Side-chain changes in a minibinder against a STAS/SEC14 domain-containing protein

A methionine on one helix of the target, a STAS/SEC14 domain-containing protein, forms the center of the site, and two helices of a 70-residue minibinder close around it. All structures and binding effects described here are computed, not measured, and may be mistaken.

Target sequence: MLKIFSTLESSESIAESDYDLRMPVTYVIDTEEKLIRTKCIGNVTLNEVIAHFRTLEGDPVCPDSLDVFLDLSETTSLPLSGQISAVTVEFSRIKKKVRFNTCAVVATRDALFGMLRMFSVVAGPYFTAIRVFRGASEAEEWLASQKSLAK

Starting binder sequence: MTEEERRAQRRRYSKEEIEEVAEFFRDLVKNRKGLSKEQIKEMIEIQLDNVSDENKEFRKELEELLKELD

Structure prediction before any mutation:
């Protein structure tokens, strides 16, 4: 077992690595495309969602404008009604740092898909466009098509 | 999209999913959470468009919640 090999790869994490080691919510920012890719795995709590927004708010790499690819394909939890106002506050808070444009949400589980479609009623004011897809390929195509329309 | 195509896209929810989503909407209708009646109605209608006709009791509960909102 090589200690040198482990040293080269052990710290290969996103800028917010300490949170990402155990957190089911992670992200990577593509600064050239101004795109954040967020992935949620397993049971996602309100505190983890709030922490994600706070991490992003303090991230010096974050540009002033982002498209969003939100991958919930491995999420096992469903949103709770008690989370609506807290998530809305986080959207209102972070808009001082970053403007969100196009948001594509991937949700493969049937009930989660339905819940995210109805959450888009609440989230719509915070995005230029938001849409929920059952598959990543469809979401990627839609994001690409929206970039073509942005002039 | 035709109504027949929309019905074909509807999915069955599990018992556990039904319990979670029903609780969500019962609380939302009771406590509003800063949403208007029209917004809550739209959210319930989106659920009815998503859930299978085979989930009859769940669909009936969602329809009753719509009636409570006027």
């Amino acid at each position: 077992m090589l200690k040198i090999f482990s040293t080269l790869e052990s710290s290969e994490s996103i800028a917010e690595s300490d949170y990402d080691l155990r957190m089911p919510v992670t992200y990577v920012i593509d600064t050239e495309e101004k795109l954040i890719r967020t992935k949620c795995i397993g049971n996602v709590t309100l505190n983890e969602v709030i922490a994600h927004f706070r991490t992003l708010e303090g991230d010096p790499v974050c540009p002033d404008s982002l498209d969003v690819f939100l991958d919930l394909s491995e999420t096992t939890s469903l949103p709770l009604s008690g989370q609506i106002s807290a998530v809305t506050v986080e959207f209102s808070r972070i808009k001082k740092k970053v403007r969100f444009n196009t948001c594509a949400v991937v949700a493969t589980r049937d009930a989660l898909f339905g819940m995210l479609r109805m959450f888009s009623v609440v989230a719509g004011p915070y995005f230029t466009a938001i849409r929920v897809f059952r598959g990543a390929s469809e979401a990627e195509e839609w994001l690409a098509s929206q970039k073509s329309l942005a002039k | 999209m035709t109504e027949e195509e929309r019905r074909a896209q509807r999915r069955r929810y599990s018992k556990e999913e039904i319990e979670e989503v029903a609780e969500f909407f019962r609380d939302l209708v009771k406590n509003r959470k800063g949403l208007s009646k029209e917004q809550i109605k739209e959210m319930i209608e989106i659920q009815l468009d998503n859930v299978s006709d085979e989930n009859k009791e769940f669909r009936k509960e969602l329809e009753e919640l719509l009636k409570e909102l006027d």

That methionine, M118, belongs to a nonpolar patch with target residues I84, M115, F119, V121 and V122. The target's L78 to L80 loop and its charged R109, D110 and R117 border the patch. Binder helix 2 lies between the loop and M118, while helix 3 covers the stretch from G114 to V121. Each mutant makes one change to the current lead, initially the starting design.

(1) E20G removes the side chain of a helix 2 glutamate that rests against target L78. The mutant's predicted affinity sinks far below that of the current lead. No reliable bound arrangement emerges. Glycine probably gives up the L78 contact and also makes the helix less stable.

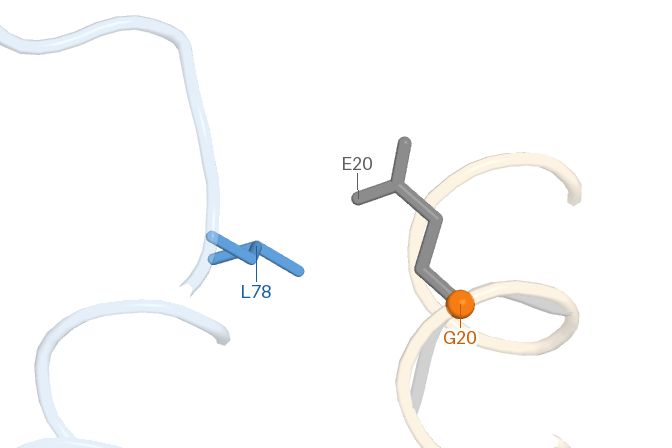
E20G overlaid on the earlier design's pose near target L78, with the old side chain gray, the new residue orange and the target blue. The close-ups each come from a single predicted structure, whose polar contacts are dashed; a bond that most other predictions lack is treated as absent in the text.

(2) D27E lengthens a helix 2 aspartate that touches and hydrogen-bonds to target S81. The change is predicted to weaken binding greatly. The mutant cannot be placed on the target with confidence. Since the charge is the same, the likely problem is reach: an extra methylene may carry the carboxylate past the serine.

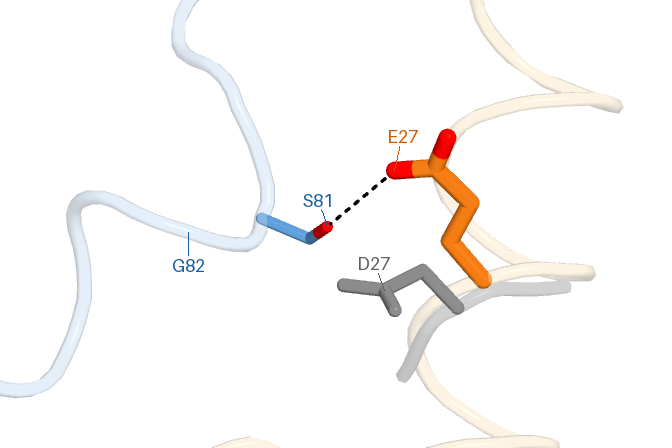
D27E beside target S81 and G82.

(3) I46E puts an acid in place of a helix 3 isoleucine that lies against target R117 and M118. The mutant shows a large loss of predicted affinity. Its position on the target is uncertain. Glutamate could in principle pair with arginine, but burying a charge beside M118 probably costs more than such a pair returns.

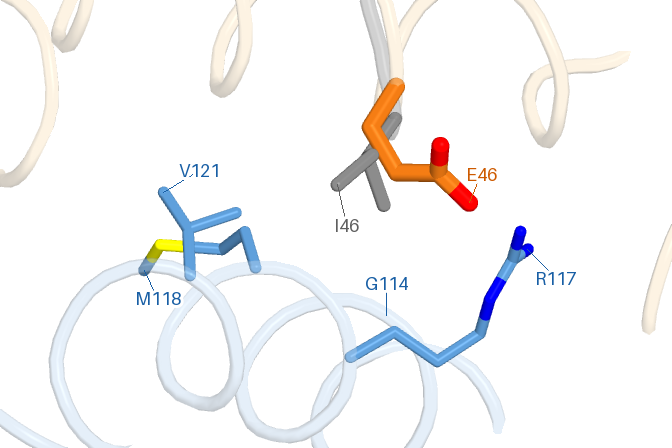
I46E overlaid on the earlier design's pose, with target G114, R117, M118 and V121.

(4) Y13V shortens a binder loop residue that contacts target D110 and A111. With this change, the binder's computed affinity falls. The new contacts cannot be assigned reliably, but valine is plausibly too short to cover the surface that the tyrosine ring reaches.

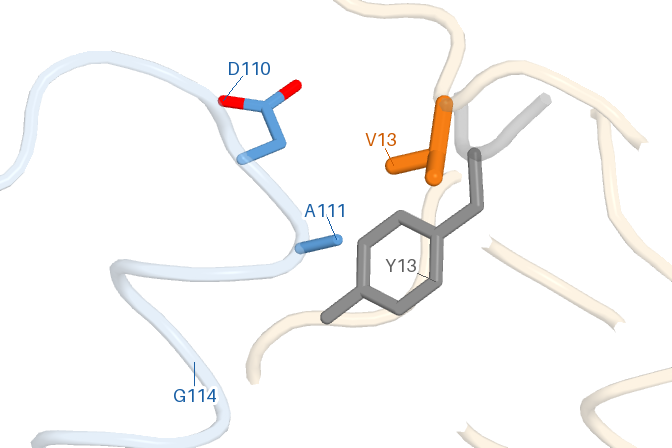
Y13V near target D110, A111 and G114.

(5) E20H replaces the helix 2 glutamate next to target L78 with histidine. The prediction is an improvement, and the mutant becomes the current lead. H20 retains L78, adds target L80 and M115, and hydrogen-bonds to the backbone of target P79. A flat ring with polar nitrogens appears to suit this spot, where nonpolar side chains adjoin exposed loop backbone.

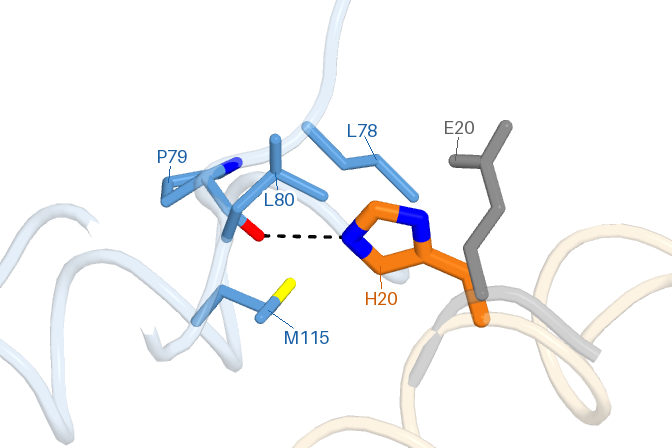
E20H among target L78, P79, L80 and M115.

(6) E63R reverses a charge on binder helix 4, at a position with no persistent target contact. The modelled complex binds about as tightly as the current lead, and the change is not kept. Arginine also stays clear of the target, which probably explains the result.

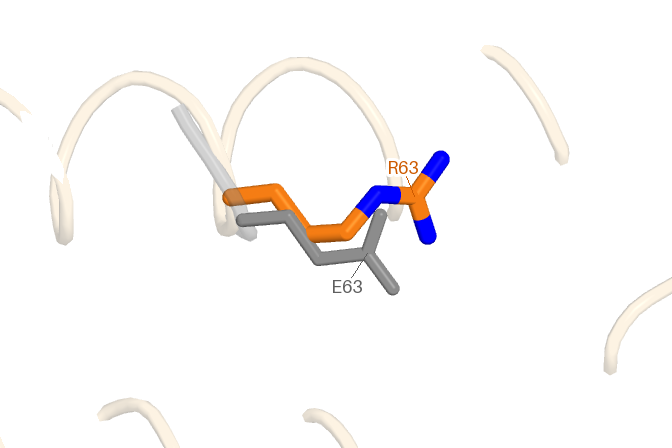
E63R, with no target residue near enough to draw.

(7) I46M exchanges the branched helix 3 side chain against target R117 and M118 for a flexible, unbranched one. The mutant's affinity is expected to drop below that of the current lead. Methionine touches both residues, but the salt bridge from binder D49 to R117 disappears. Together with I46E, this suggests that the position needs both the nonpolar character and the compact shape of isoleucine.

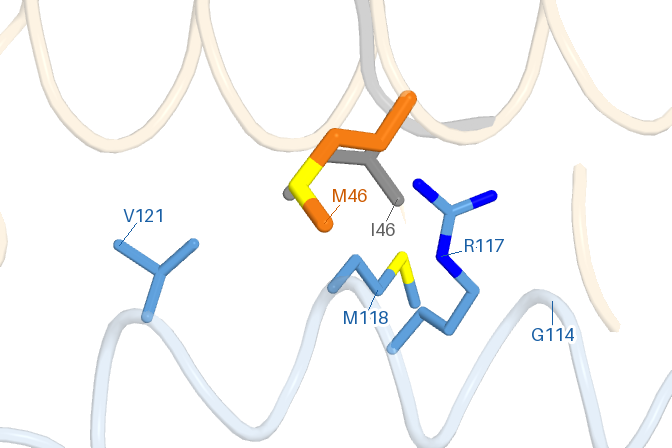
I46M with target G114, R117, M118 and V121.

(8) E17W introduces tryptophan on helix 2, where glutamate forms a salt bridge with target R109 and touches A111. The change weakens predicted binding. W17 keeps the A111 contact and hydrogen-bonds to its backbone, but the salt bridge is gone. Binder Y13 gains a hydrogen bond to the target D110 backbone, and binder Q47 reaches M118. However, binder Y13, H20 and V21 lose target A111, L80 and M115, respectively, so the large ring may be displacing its neighbors.

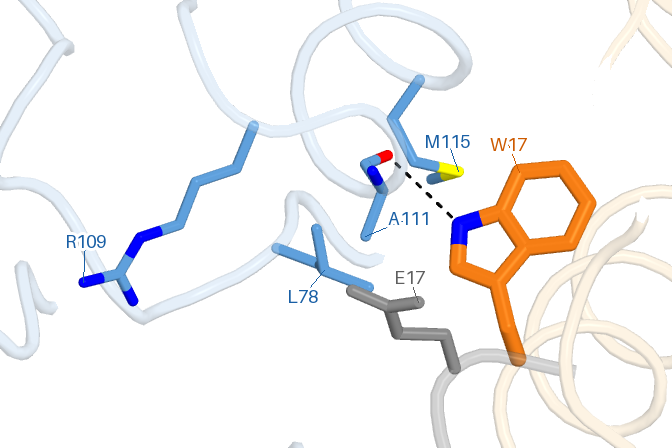
E17W near target L78, R109, A111 and M115.

(9) E42K reverses the charge of a helix 3 residue that leans on target V121. Predicted affinity is on a par with the current lead, which stays in place. Lysine makes the same contact, probably through the aliphatic stem that both side chains share.

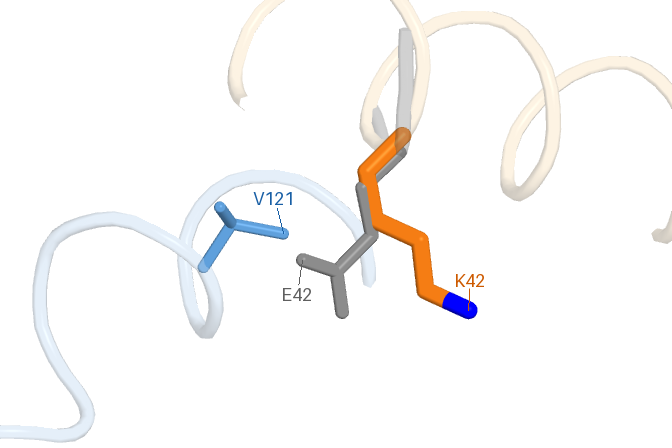
E42K beside target V121.

(10) H20V substitutes valine for the helix 2 histidine that contacts target L78, L80 and M115 and bonds to the P79 backbone. With this change, modelled affinity falls steeply. Valine reaches only L78, and binder L28 loses target I84. As with the original glutamate, touching L78 alone seems a poor substitute for the wider coverage and hydrogen bond of histidine.

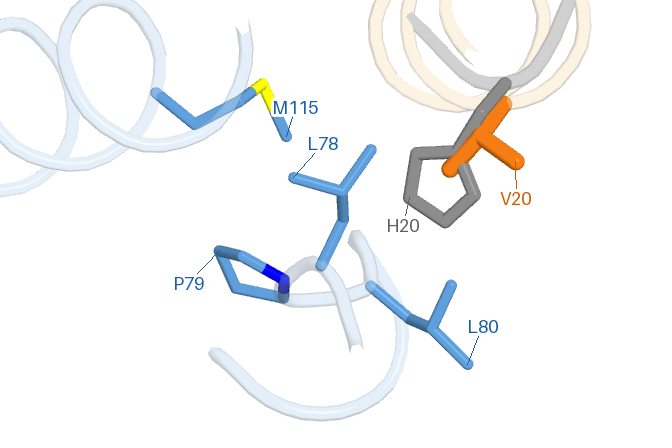
H20V among target L78, P79, L80 and M115.

(11) Y13I places isoleucine in the binder loop where tyrosine meets target D110 and A111. The predicted result is a setback. I13 keeps only D110, and binder R11 loses its packing and salt bridge with that aspartate. R11 also moves away from the like-charged target R134, and binder E17 and L28 pick up target L78 and S81, apparently without compensating. Both branched replacements at position 13 point to a preference for the longer aromatic side chain.

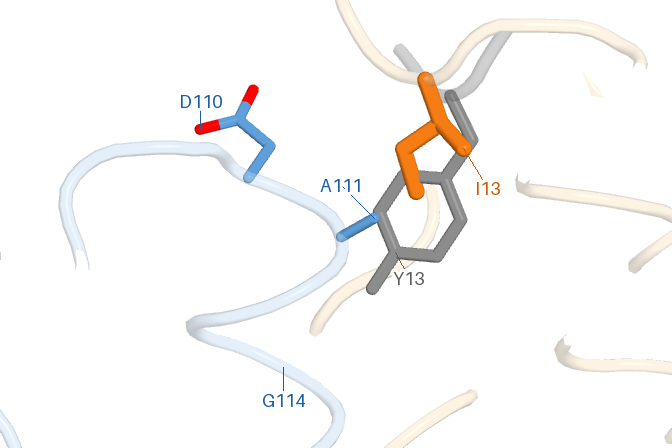
Y13I near target D110, A111 and G114.

(12) D49Q neutralizes a helix 3 aspartate that forms a salt bridge with target R117. The complex is predicted to hold about as tightly as the current lead, so aspartate stays. Glutamine hydrogen-bonds to R117, which suggests that a neutral polar partner is enough here.

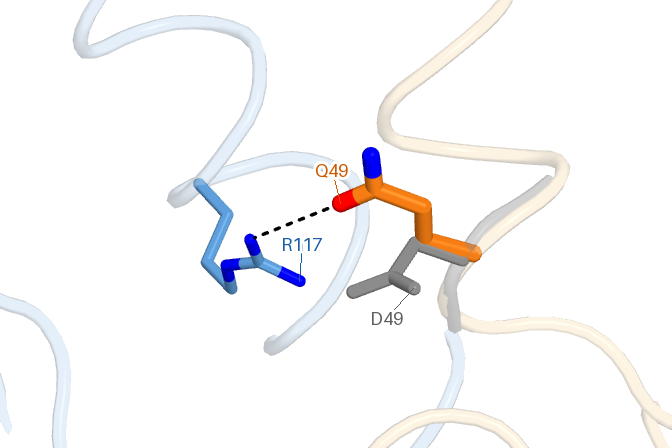
D49Q beside target R117.

(13) F25L trades a helix 2 phenylalanine lying against target M118 for leucine. The mutant's predicted affinity rises far above that of the current lead, and the change is carried forward with E20H. Leucine still touches M118. Binder L28 gains target S81 and binder Q47 gains M118, while binder H20 and N50 lose their packing against target L80 and G114. The smaller side chain may let the helices settle better around M118, although these modest shifts do not explain the size of the gain.

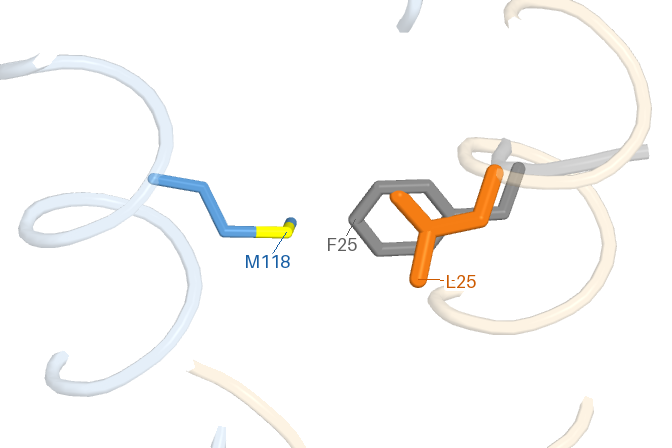
F25L beside target M118.

(14) S14P puts proline at a binder loop position that has no lasting target contact. The change leaves predicted binding essentially unchanged and is not adopted. Proline makes no lasting contact either. Binder E17 and Q47 gain target L78 and G114, while binder R11 loses its salt bridge to D110, and these shifts may cancel.

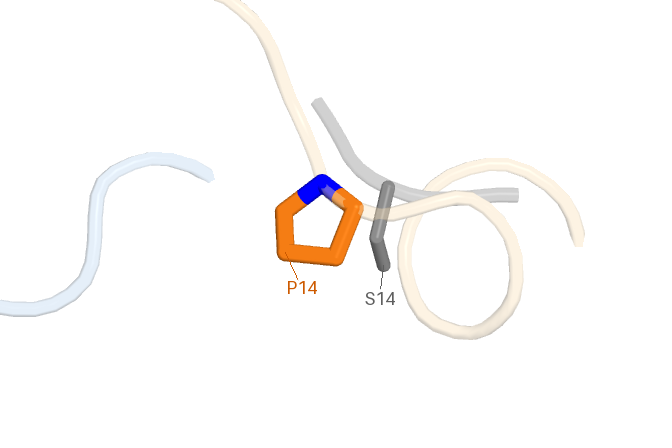
S14P, with no target residue near enough to draw.

(15) E17Y replaces a helix 2 glutamate that, in the current lead, touches only target A111. The mutant shows a large loss of computed affinity. Tyrosine contacts A111 and M115, but binder Y13 and V21 lose those same residues, and binder N50 loses its hydrogen bond to the target D110 backbone. As with tryptophan, an aromatic ring here seems to take surface away from its neighbors.

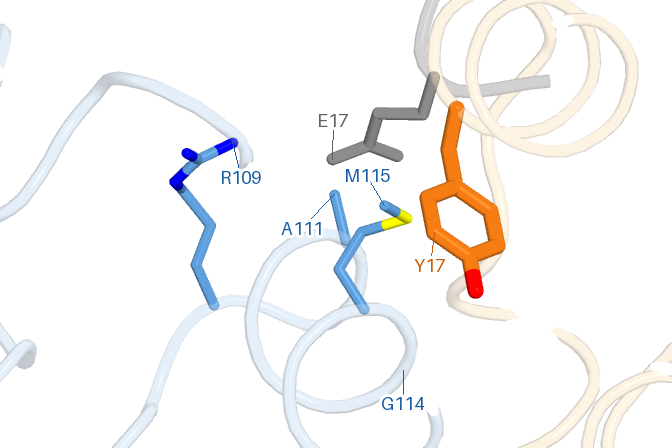
E17Y near target R109, A111, G114 and M115.

(16) E63R, now made alongside E20H and F25L, again alters the helix 4 glutamate that lies outside the interface. The binder's predicted affinity holds steady, and the current lead is retained. Arginine finds no stable partner, so the charge at this position appears to matter little.

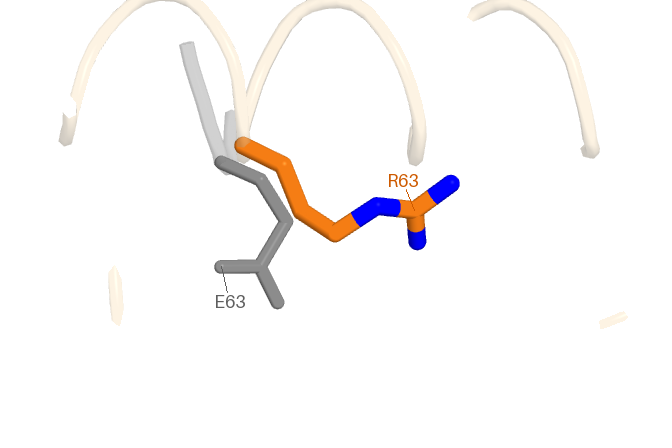
E63R, with no target residue within drawing range.

(17) E42K is made in the same background, where the helix 3 glutamate still rests on target V121. The prediction is a neutral change, and it is not kept. Lysine preserves the contact, and binder H20 regains target L80, which suggests that touching L80 adds little by itself.

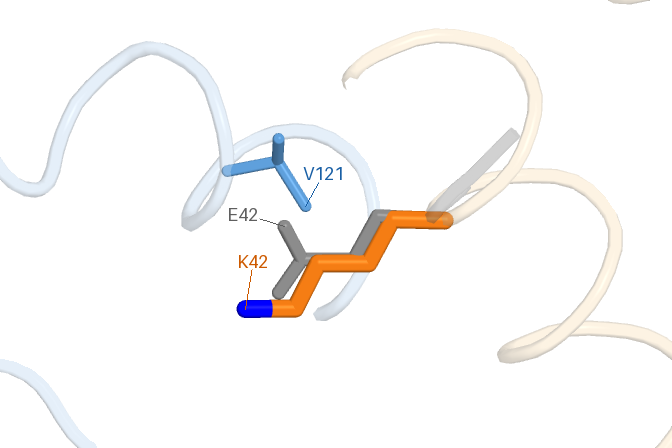
E42K next to target V121.

(18) M43L puts leucine in place of a helix 3 methionine that spans target M118 and V121. The modelled complex is about as tight as the current lead, so methionine stays. Leucine covers both residues. Binder H20 and N50 regain target L80 and G114, while binder L35 and Q39 lose target I84 and V121. Either nonpolar side chain seems to fill this space adequately.

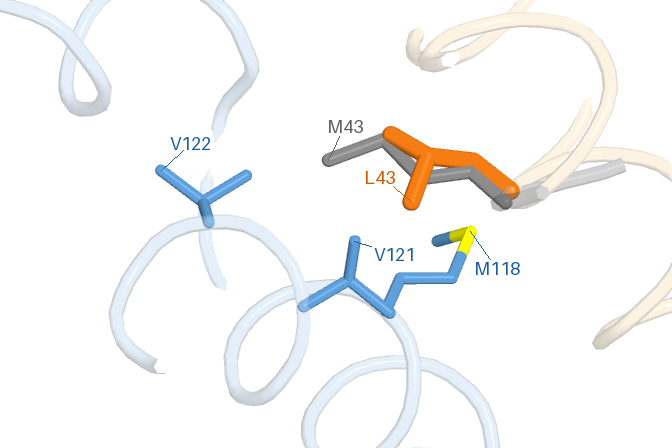
M43L with target M118, V121 and V122.

(19) Q47M replaces a helix 3 glutamine that hydrogen-bonds to the backbone of target G114 and touches M118. The mutant's affinity is predicted to rise above that of the current lead, and the change is kept. Methionine gives up the hydrogen bond and lies against both G114 and M118. Binder Y13 now bonds to the target D110 backbone, while binder N50 switches from that backbone to target R117. Glycine leaves an open spot on the target helix, which a flexible nonpolar chain can probably cover without the cost of burying an amide.

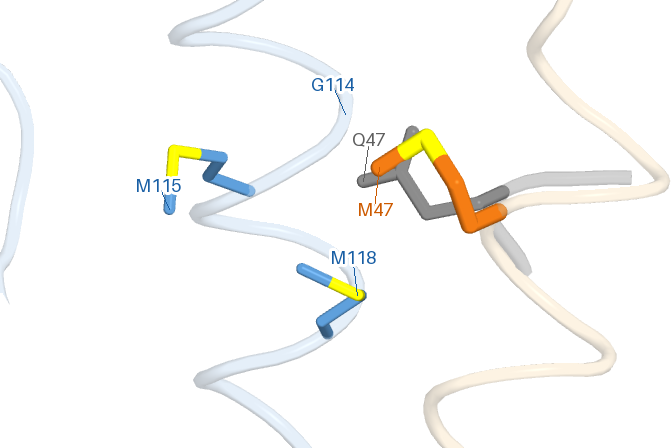
Q47M near target G114, M115 and M118.

The best design of the series combines E20H, F25L and Q47M. It is predicted to bind far more tightly than the starting design, and its interface is modelled with confidence.

Final binder sequence: MTEEERRAQRRRYSKEEIEHVAEFLRDLVKNRKGLSKEQIKEMIEIMLDNVSDENKEFRKELEELLKELD

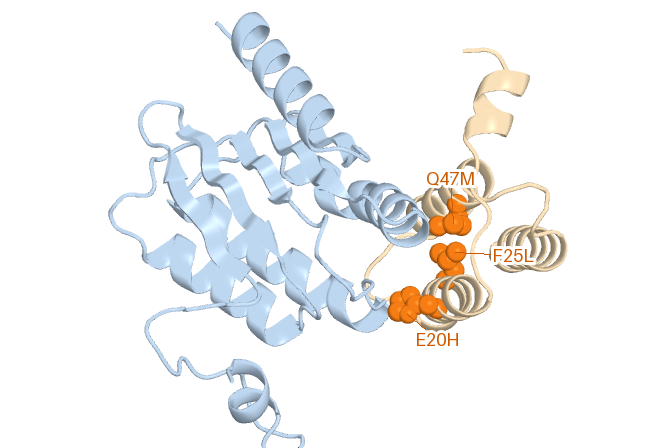
The final complex, with the target pale blue, the binder pale orange and the side chains changed by E20H, F25L and Q47M as orange spheres.

The predictions favor a closely fitted nonpolar shell around target M118, formed by binder F24, L25, M43, I46 and M47. F24 reaches the most target residues, although no mutant tests it. Leucine is preferred to phenylalanine at 25, methionine to glutamine at 47, and isoleucine to both methionine and glutamate at 46. Position 43 accepts methionine or leucine.

Around that core, the predictions favor binder side chains of a particular length and shape: histidine at 20 for the target's L78 to L80 loop, a short aspartate at 27 for S81, and tyrosine at 13 for D110 and A111. Binder positions 14, 42, 49 and 63 tolerate the changes tried. The changes to avoid are large aromatic rings at 17, glycine or valine at 20, valine or isoleucine at 13, a longer acid at 27, and an acid buried at 46.